This binder covers a largely greasy patch of its target, a CENP-V/GFA domain-containing protein from Pseudoalteromonas. Aromatic rings in a loop sit beside a helix lined with leucine, methionine and alanine, and a histidine and several lysines add polar and positive spots around them. The binder is an 84-residue miniprotein that meets this patch with its second and third helices and the loop after them. Everything said here about structure and binding is computed, not measured in a laboratory.

Target sequence: MVEGMKLGCRCGQVRGRIAAHPHWQGNRLTCYCKDCRAYLQHLERADCLNEFGGTDIYQVPPAHITISQGQAQLACLQLTQRGVYRFYTQCCNTPVGNCFSAFWPMVGIVHSFVLESLDEQVGPTTGSVYCRDALARVPDELKGARSHKVMVLRLMAKLLAWKLCGKNSPSVFFVSGEPCVAPQQLAPGSAVDKG

Starting binder, the first reference: KSEFKKILKLLKAAKKAIKNGDIEDAEILFFELMIRLFAAFFRVSKNDEDSEELERIFDLAFDVFEKFFGTYFRDSDYDDDDDN

Predicted structure:
């Protein structure tokens, strides 16, 4: 992938790009966790879930993402205090991506924010996580080729490599170690968290 | 070997930081832990005894890594069987 991928929200106000980089390509996975599902449901974007309750995530370093218009429309929520920062566009509730913190050089871009086909641009999902939380049994052929252990190992390796190369900066999502917009924390007892 | 001992000390420190809620300390400790783990992987992968010990250490770090992200970043435990 040489040219990179176009990003945009549903209504067209937010536009951006994931830069192509031959040595630092992202990773497509499918997440079935309750937290990702609740985040999408909270935004009234359950249409971004597949029939088994999962959603496609493309993991890239923040340094490869630019927003060319509509930056002011970015909003952030957390399902719990100190939880994952979950970004969306407030103009049309398009899910954007999930970030652990400013320290870690990874954002999980939700497929809803990618204007191009992930299948055509990066190929099928490499693996699935949290299949135990799926709404129905996920067929093995849809899970991707990588086992859970390989997925986590590759995540650790990518985080290390990207961090050593400083790929957590510049970031659209963080300014001086804090989210670019104050996150909204959802009320206690959200359906995503059992505790 | 002294490198494995240092890796295990970092793992214990990271687990303690997670338990105490010291997220910033835990992130730094995990970063150093990952540096040493992958450096050790490239240095000792040719020896069966060292490879077995390194894999065991990776499994321990793997479990702590998943707990760390589940506790502070993902909100849910990754391998919890309670939801069957």

## F68Y

I'd be very thankful if you could tell me whether the F68Y design gains or loses predicted affinity relative to the reference. The binder's Phe68, on helix 3, packs against the target's Trp104.

Neither, by prediction: the two are about level, and the reference stays. Tyr68 keeps the packing and adds an H-bond to Trp104, while the backbone of Phe73 gains one to Arg86. Tyrosine is still an aromatic ring, which probably explains why so little changes.

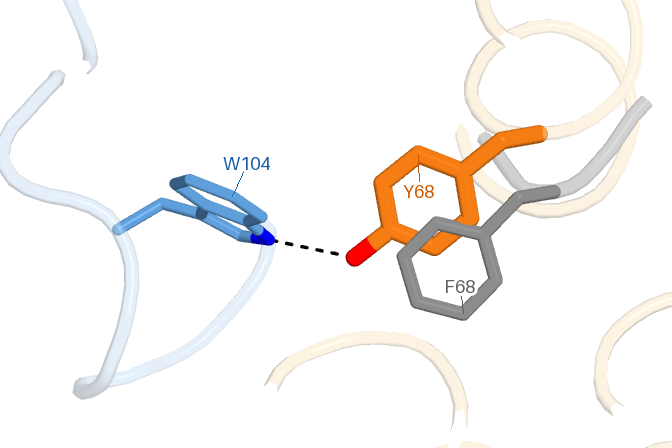
Close-up of F68Y beside the target's Trp104, with the old side chain in gray, the new one in orange and the target in blue. These views use one predicted model apiece and draw its polar contacts as dashes; the discussion ignores those that don't recur across predictions.

## F30L

Is the F30L design predicted to be the better binder? Phe30, on helix 2, also lies against Trp104.

Yes, predicted better, and it becomes the reference. Leu30 still packs on Trp104, but the whole pose shifts. Binder Asp75 now reaches Leu79 and Gly83, with a backbone H-bond to Asp35, while Phe65 lets go of Val152. Leucine is smaller yet still greasy, so it suits this spot, though the contacts alone don't show why it does better.

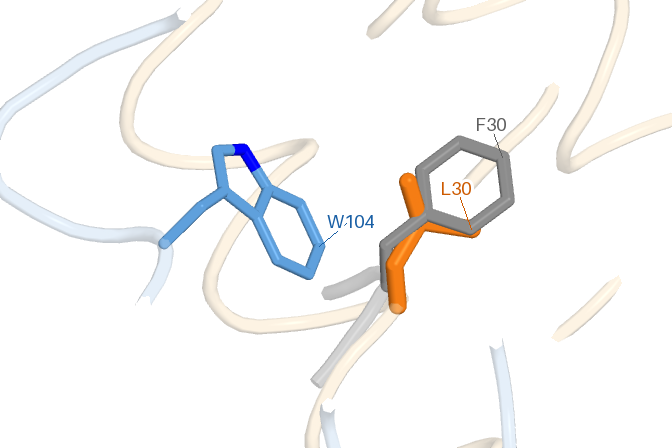
Close-up of F30L and the target's Trp104.

## D80M

What does D80M do to predicted affinity for the target? Asp80 sits in the tail-end loop and has no steady contact with the target.

It leaves it about unchanged, so the reference stays. Met80 finds no steady contact either, and a side chain that doesn't touch the target probably has little to offer or to lose.

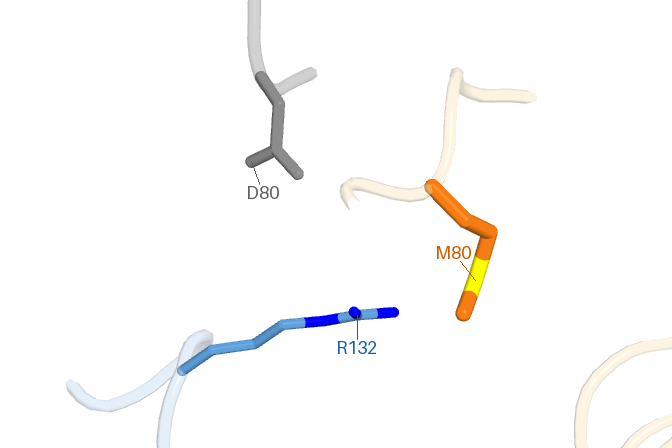
Close-up of D80M near the target's Arg132, with the old binder laid onto the new pose.

## I35L and F65Q

Would a design carrying both I35L and F65Q be predicted to gain or lose affinity? Ile35, on helix 2, only grazes the target's Leu160. Phe65, on helix 3, packs on Met156 and Leu159.

It is predicted to lose affinity, and the reference stays. Leu35 now packs properly on Leu160, but Gln65 has no steady contact. A polar side chain is likely a poor match for this greasy surface, although the pair doesn't prove which mutation does the harm.

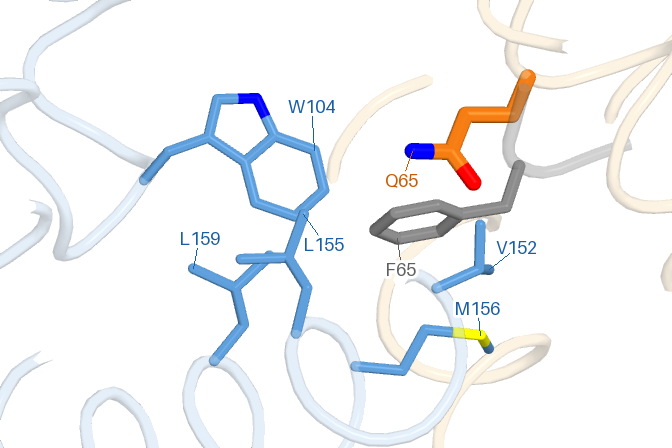
Close-up of F65Q with the target's Trp104, Val152, Leu155, Met156 and Leu159.

## E27Y and Y78N

Is the design with E27Y and Y78N predicted to be the better binder? Glu27, on helix 2, H-bonds to Ser101 and Trp104 and packs on Phe103 and Trp104. Tyr78, in the loop, has no steady contact.

No, predicted far worse, so the reference stays. The modelling no longer settles on a placement, so there are no new contacts to read. Losing the acid at 27 is the likelier cause, since Tyr78 was doing little.

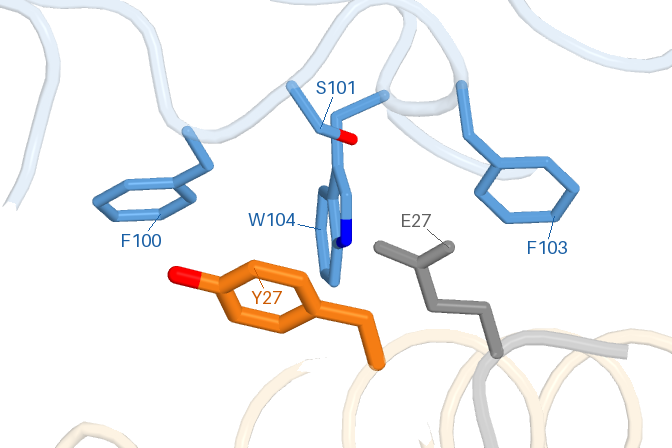
Close-up of E27Y with the target's Phe100, Ser101, Phe103 and Trp104.

## F62A and Y72K

Tell me, what do F62A and Y72K together do to predicted affinity? Both positions are on helix 3. Phe62 packs on the target's Lys149 and Val152, and Tyr72 on Arg82.

They raise it, and this design becomes the reference. Ala62 makes only slight contact, while Lys72 H-bonds to the backbone of Arg82 and packs on Phe100. The salt bridge to Lys149 passes from Asp59 to Asp63, and Phe69 picks up Leu159. The new polar contact from Lys72 may help, but the two mutations can't be told apart.

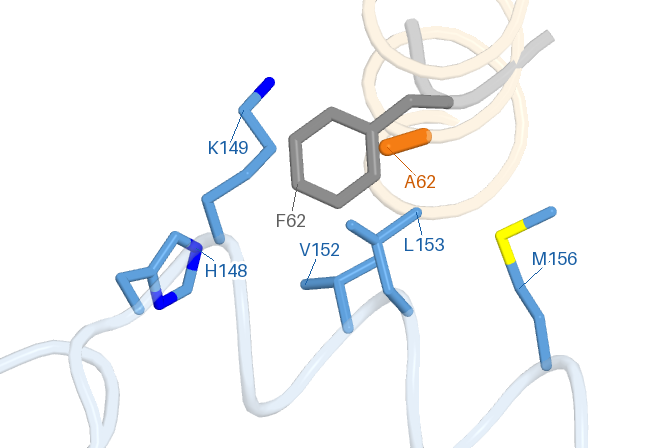
Close-up of F62A with the target's His148, Lys149, Val152, Leu153 and Met156.

## F31W and F65Q

Does the design with F31W and F65Q gain or lose predicted affinity? Phe31, on helix 2, packs on Phe103, Leu160, Lys163 and Leu164. Phe65 now touches Leu155, Met156 and Leu159.

It loses a great deal, by prediction, and the reference stays. No dependable placement emerges. Gln65 again puts a polar group where the target is greasy, and the larger Trp31 may not fit, but neither can be blamed alone.

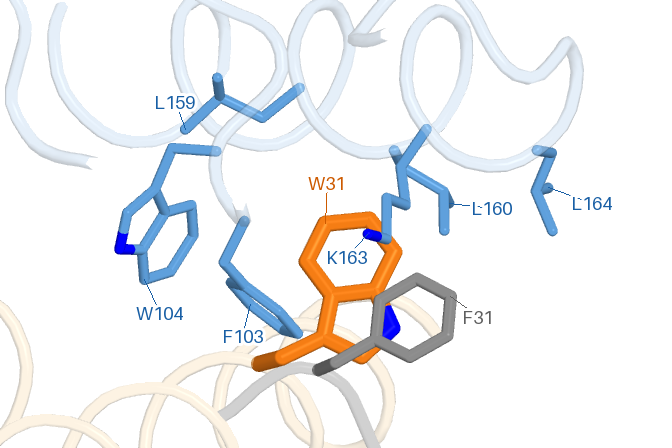
Close-up of F31W with the target's Phe103, Trp104, Leu159, Leu160, Lys163 and Leu164.

## E27F and E66N

Is the design with E27F and E66N predicted to be the better binder? Glu27 holds Ser101 and Trp104 by H-bonds and packs on Phe103 and Trp104. Glu66, on helix 3, H-bonds to His148 and packs on it.

No, predicted far worse; the reference stays. The model can't place this binder with confidence. Both mutations remove an acid that makes an H-bond, which is the probable trouble, though their shares are unknown.

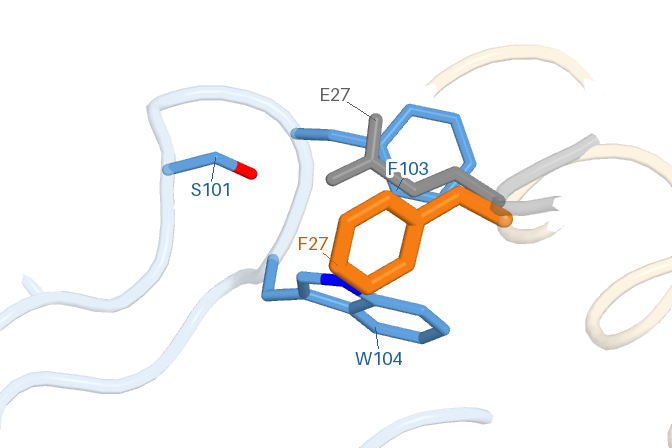
Close-up of E27F with the target's Ser101, Phe103 and Trp104, the variant laid onto the earlier design's pose.

## E27R and D75N

And what do E27R and D75N do to predicted affinity? Glu27 has the same contacts as before. Asp75, in the loop, H-bonds to Thr80 and packs on Thr80 and Gly83.

They lower it sharply, and the reference stays. Once more the predicted placement is unreliable. Arg27 reverses the charge at a spot where glutamate bonds well, a likely problem, but D75N may contribute.

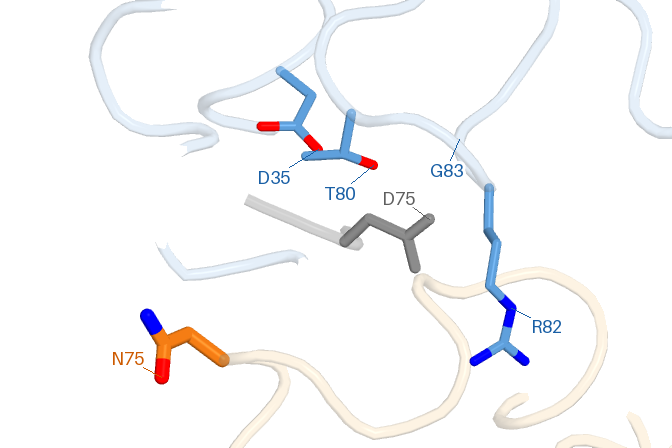
Close-up of D75N with the target's Asp35, Thr80, Arg82 and Gly83, the variant laid onto the earlier design's pose.

## F38L and F65L

How does a design with leucine at both 38 and 65 fare? Phe38, on helix 2, packs on Met156, Ala157 and Leu160, and Phe65 on Leu155, Met156 and Leu159.

It is predicted to lose affinity, by a large margin, so the reference stays. Leu38 gives up Ala157, and Leu65 keeps only Met156. Glu55 gains a salt bridge with Lys149, but Asp63 loses its own. Leucine is greasy but smaller than phenylalanine, so the pair probably covers too little of the helix.

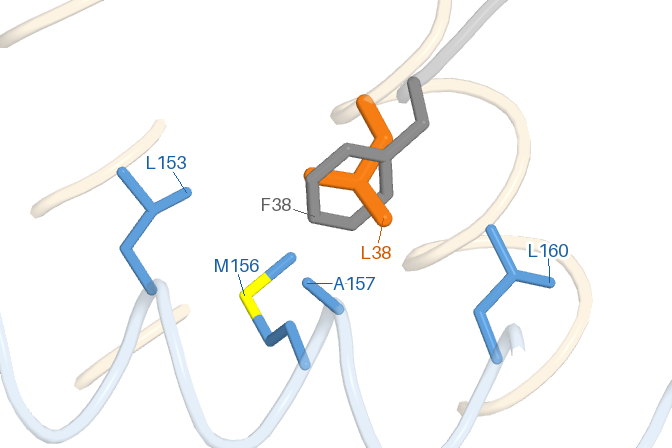
Close-up of F38L with the target's Leu153, Met156, Ala157 and Leu160.

## E66Y and R74L

Is the design with E66Y and R74L predicted to be the better binder? Glu66 H-bonds to His148 and packs on it, and Arg74, in the loop, packs on Tyr130.

No, predicted worse, and the reference stays. Tyr66 actually touches more: Val129, Tyr130, His148 and Val152, with an H-bond to the backbone of Tyr130. Leu74 touches nothing steadily. Losing the acid's H-bond to His148 may outweigh the added packing, but the loss at 74 could matter too.

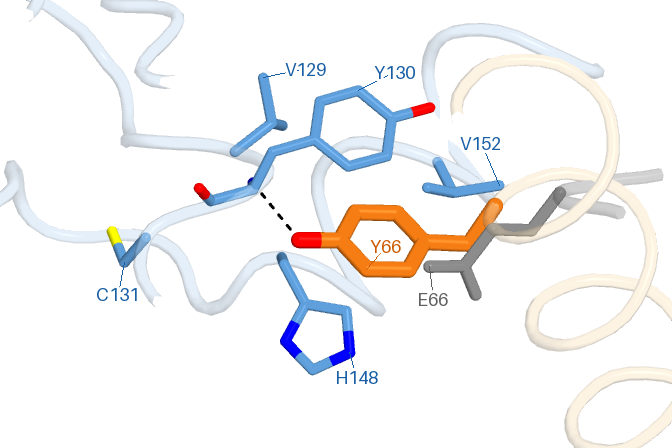
Close-up of E66Y with the target's Val129, Tyr130, Cys131, His148 and Val152.

## F69M and D77E

What do F69M and D77E do to predicted affinity? Phe69, on helix 3, packs on Phe100, Trp104 and Leu159, while Asp77, in the loop, just brushes Lys34.

They leave it about the same, so the reference stays. Met69 keeps only Phe100, and Glu77 has no steady contact. Methionine is still greasy, which may be enough here.

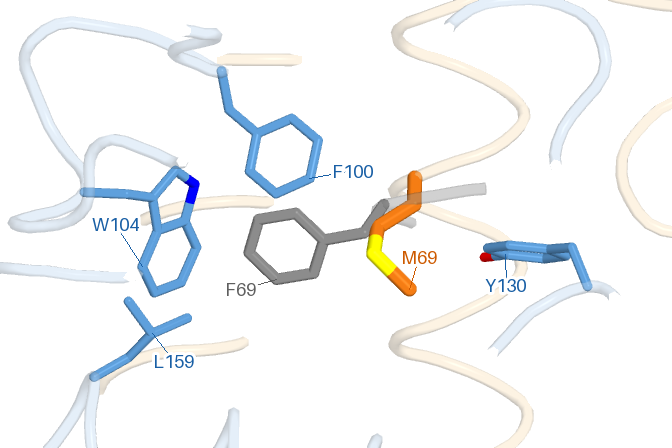
Close-up of F69M with the target's Phe100, Trp104, Tyr130 and Leu159.

## F73V and D75T

Would F73V and D75T together win or lose predicted affinity? Both lie in the loop. Phe73 packs on Cys33, Cys36 and Phe100; Asp75 H-bonds to Thr80 and packs on Thr80 and Gly83.

Neither: the design is predicted comparable, and the reference stays. Val73 holds Cys33 and Phe100 and adds Tyr130. Thr75 packs on Asp35 and Thr80, with a backbone H-bond to Asp35. Contacts are swapped more than lost, which fits the level result.

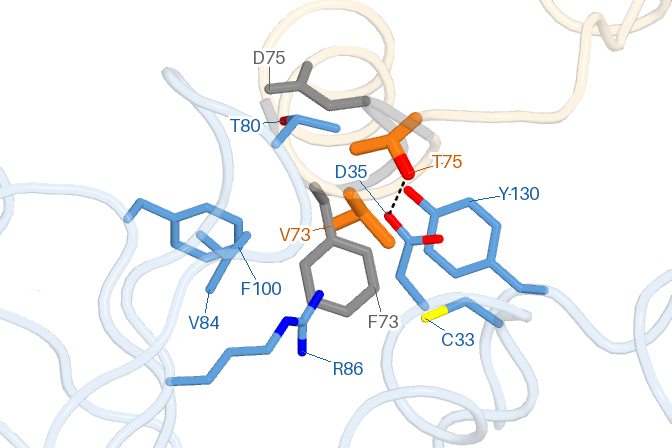
Close-up of F73V and D75T with the target's Cys33, Asp35, Thr80, Val84, Arg86, Phe100 and Tyr130.

## F38I and E66S

Is the design with F38I and E66S predicted to be the better binder? Phe38 packs on Met156, Ala157 and Leu160, and Glu66 H-bonds to His148.

No, predicted far worse; the reference stays. Ile38 keeps only Leu160, and Ser66 scarcely meets His148. The salt bridge from Asp63 to Lys149 goes as well. A smaller greasy side chain and a lost acid both look costly, in shares that can't be separated.

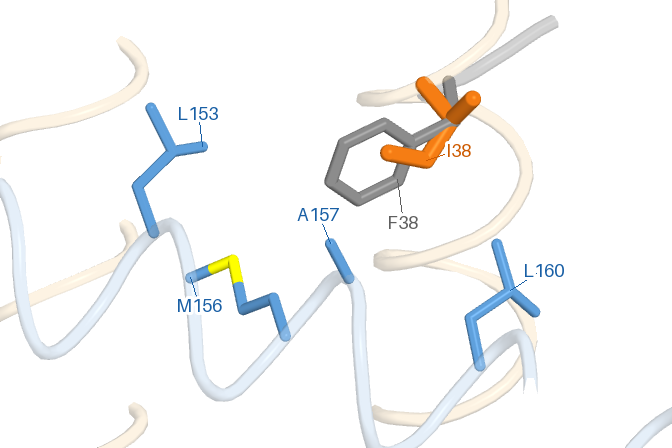
Close-up of F38I with the target's Leu153, Met156, Ala157 and Leu160.

## F68Y and F69V

What do F68Y and F69V do together to predicted affinity? Phe68 packs on Trp104, and its neighbor Phe69 on Phe100, Trp104 and Leu159.

They raise it by a large margin, and this design becomes the reference. Tyr68 H-bonds to Trp104 and still packs on it, while Val69 keeps Phe100 alone. The pose shifts: Phe58 and Ala62 now reach Leu153, and Lys72 reaches Gly83. Tyr68's added polar contact may help, but F68Y alone was level in an earlier reference and F69V was never tried alone, so the credit stays open.

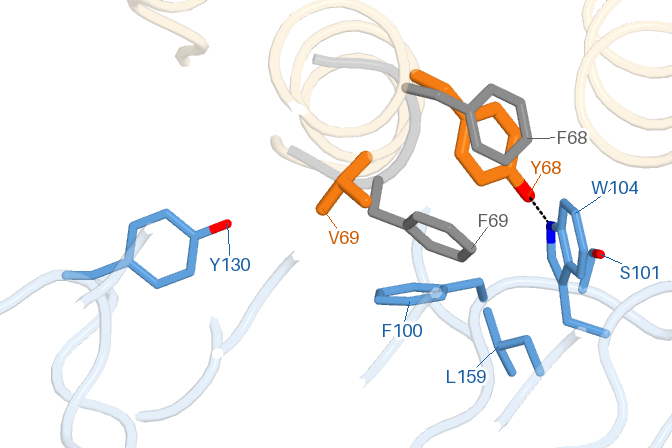
Close-up of F69V and F68Y with the target's Phe100, Ser101, Trp104, Tyr130 and Leu159.

## I35V and T71R

Does the design with I35V and T71R gain or lose predicted affinity? Ile35 grazes Leu160, and Thr71, on helix 3, grazes Arg82.

It loses affinity, by prediction, and the reference stays. Val35 still only grazes Leu160, and Arg71 has no steady contact. Elsewhere Lys72 loses Val84, and Phe73 trades Asp35 for Cys33. These small changes don't clearly explain the drop.

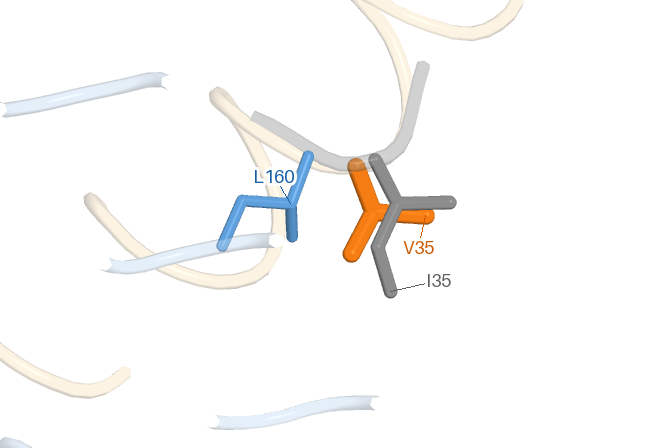
Close-up of I35V with the target's Leu160.

## The design that stands at the end

Which design is predicted best overall? It is the one with F68Y and F69V, built on F30L, F62A and Y72K, and it is predicted far better than the start.

Final binder: KSEFKKILKLLKAAKKAIKNGDIEDAEILLFELMIRLFAAFFRVSKNDEDSEELERIFDLAADVFEKYVGTKFRDSDYDDDDDN

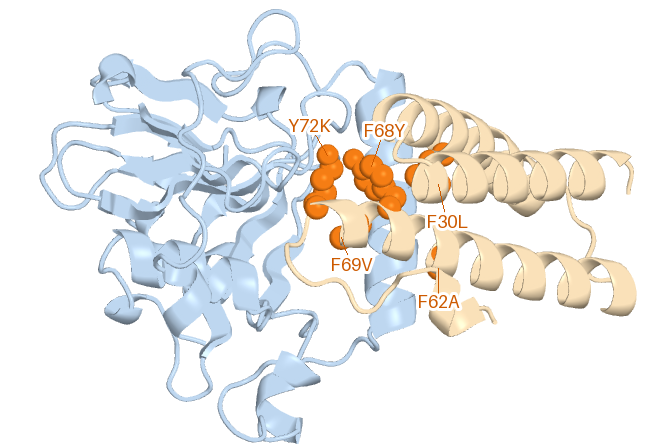
The whole final complex, target in pale blue and binder in pale orange, with the side chains that differ from the start as orange spheres.

## What this target wants from a binder

Where should a designer spend the effort? The predictions favor large aromatic side chains against the greasy helix. Phe38 packs on Met156, Ala157 and Leu160, and Phe65 on Leu155, Met156 and Leu159. Every design that replaces either one is predicted worse, though always with a second mutation. Phe31 looks worth keeping too, on thinner evidence.

Where are acids wanted? At Glu27, beside Ser101 and Trp104, and at Glu66, beside His148. Tyrosine, phenylalanine and arginine at 27, and asparagine, tyrosine and serine at 66, all appear in losing pairs. Asp59 and Asp63 suit the positive Lys149.

Where is there freedom? Leucine serves well at 30, and tyrosine is at least tolerated at 68. Position 69 accepts methionine or valine in the pairs tried. Alanine at 62 and lysine at 72 do well together, with Lys72 reaching the backbone of Phe100 in the final model.

What is best avoided? Polar groups against the greasy helix, the loss of acids that bond to the target, and the assumption that more contacts must mean tighter binding.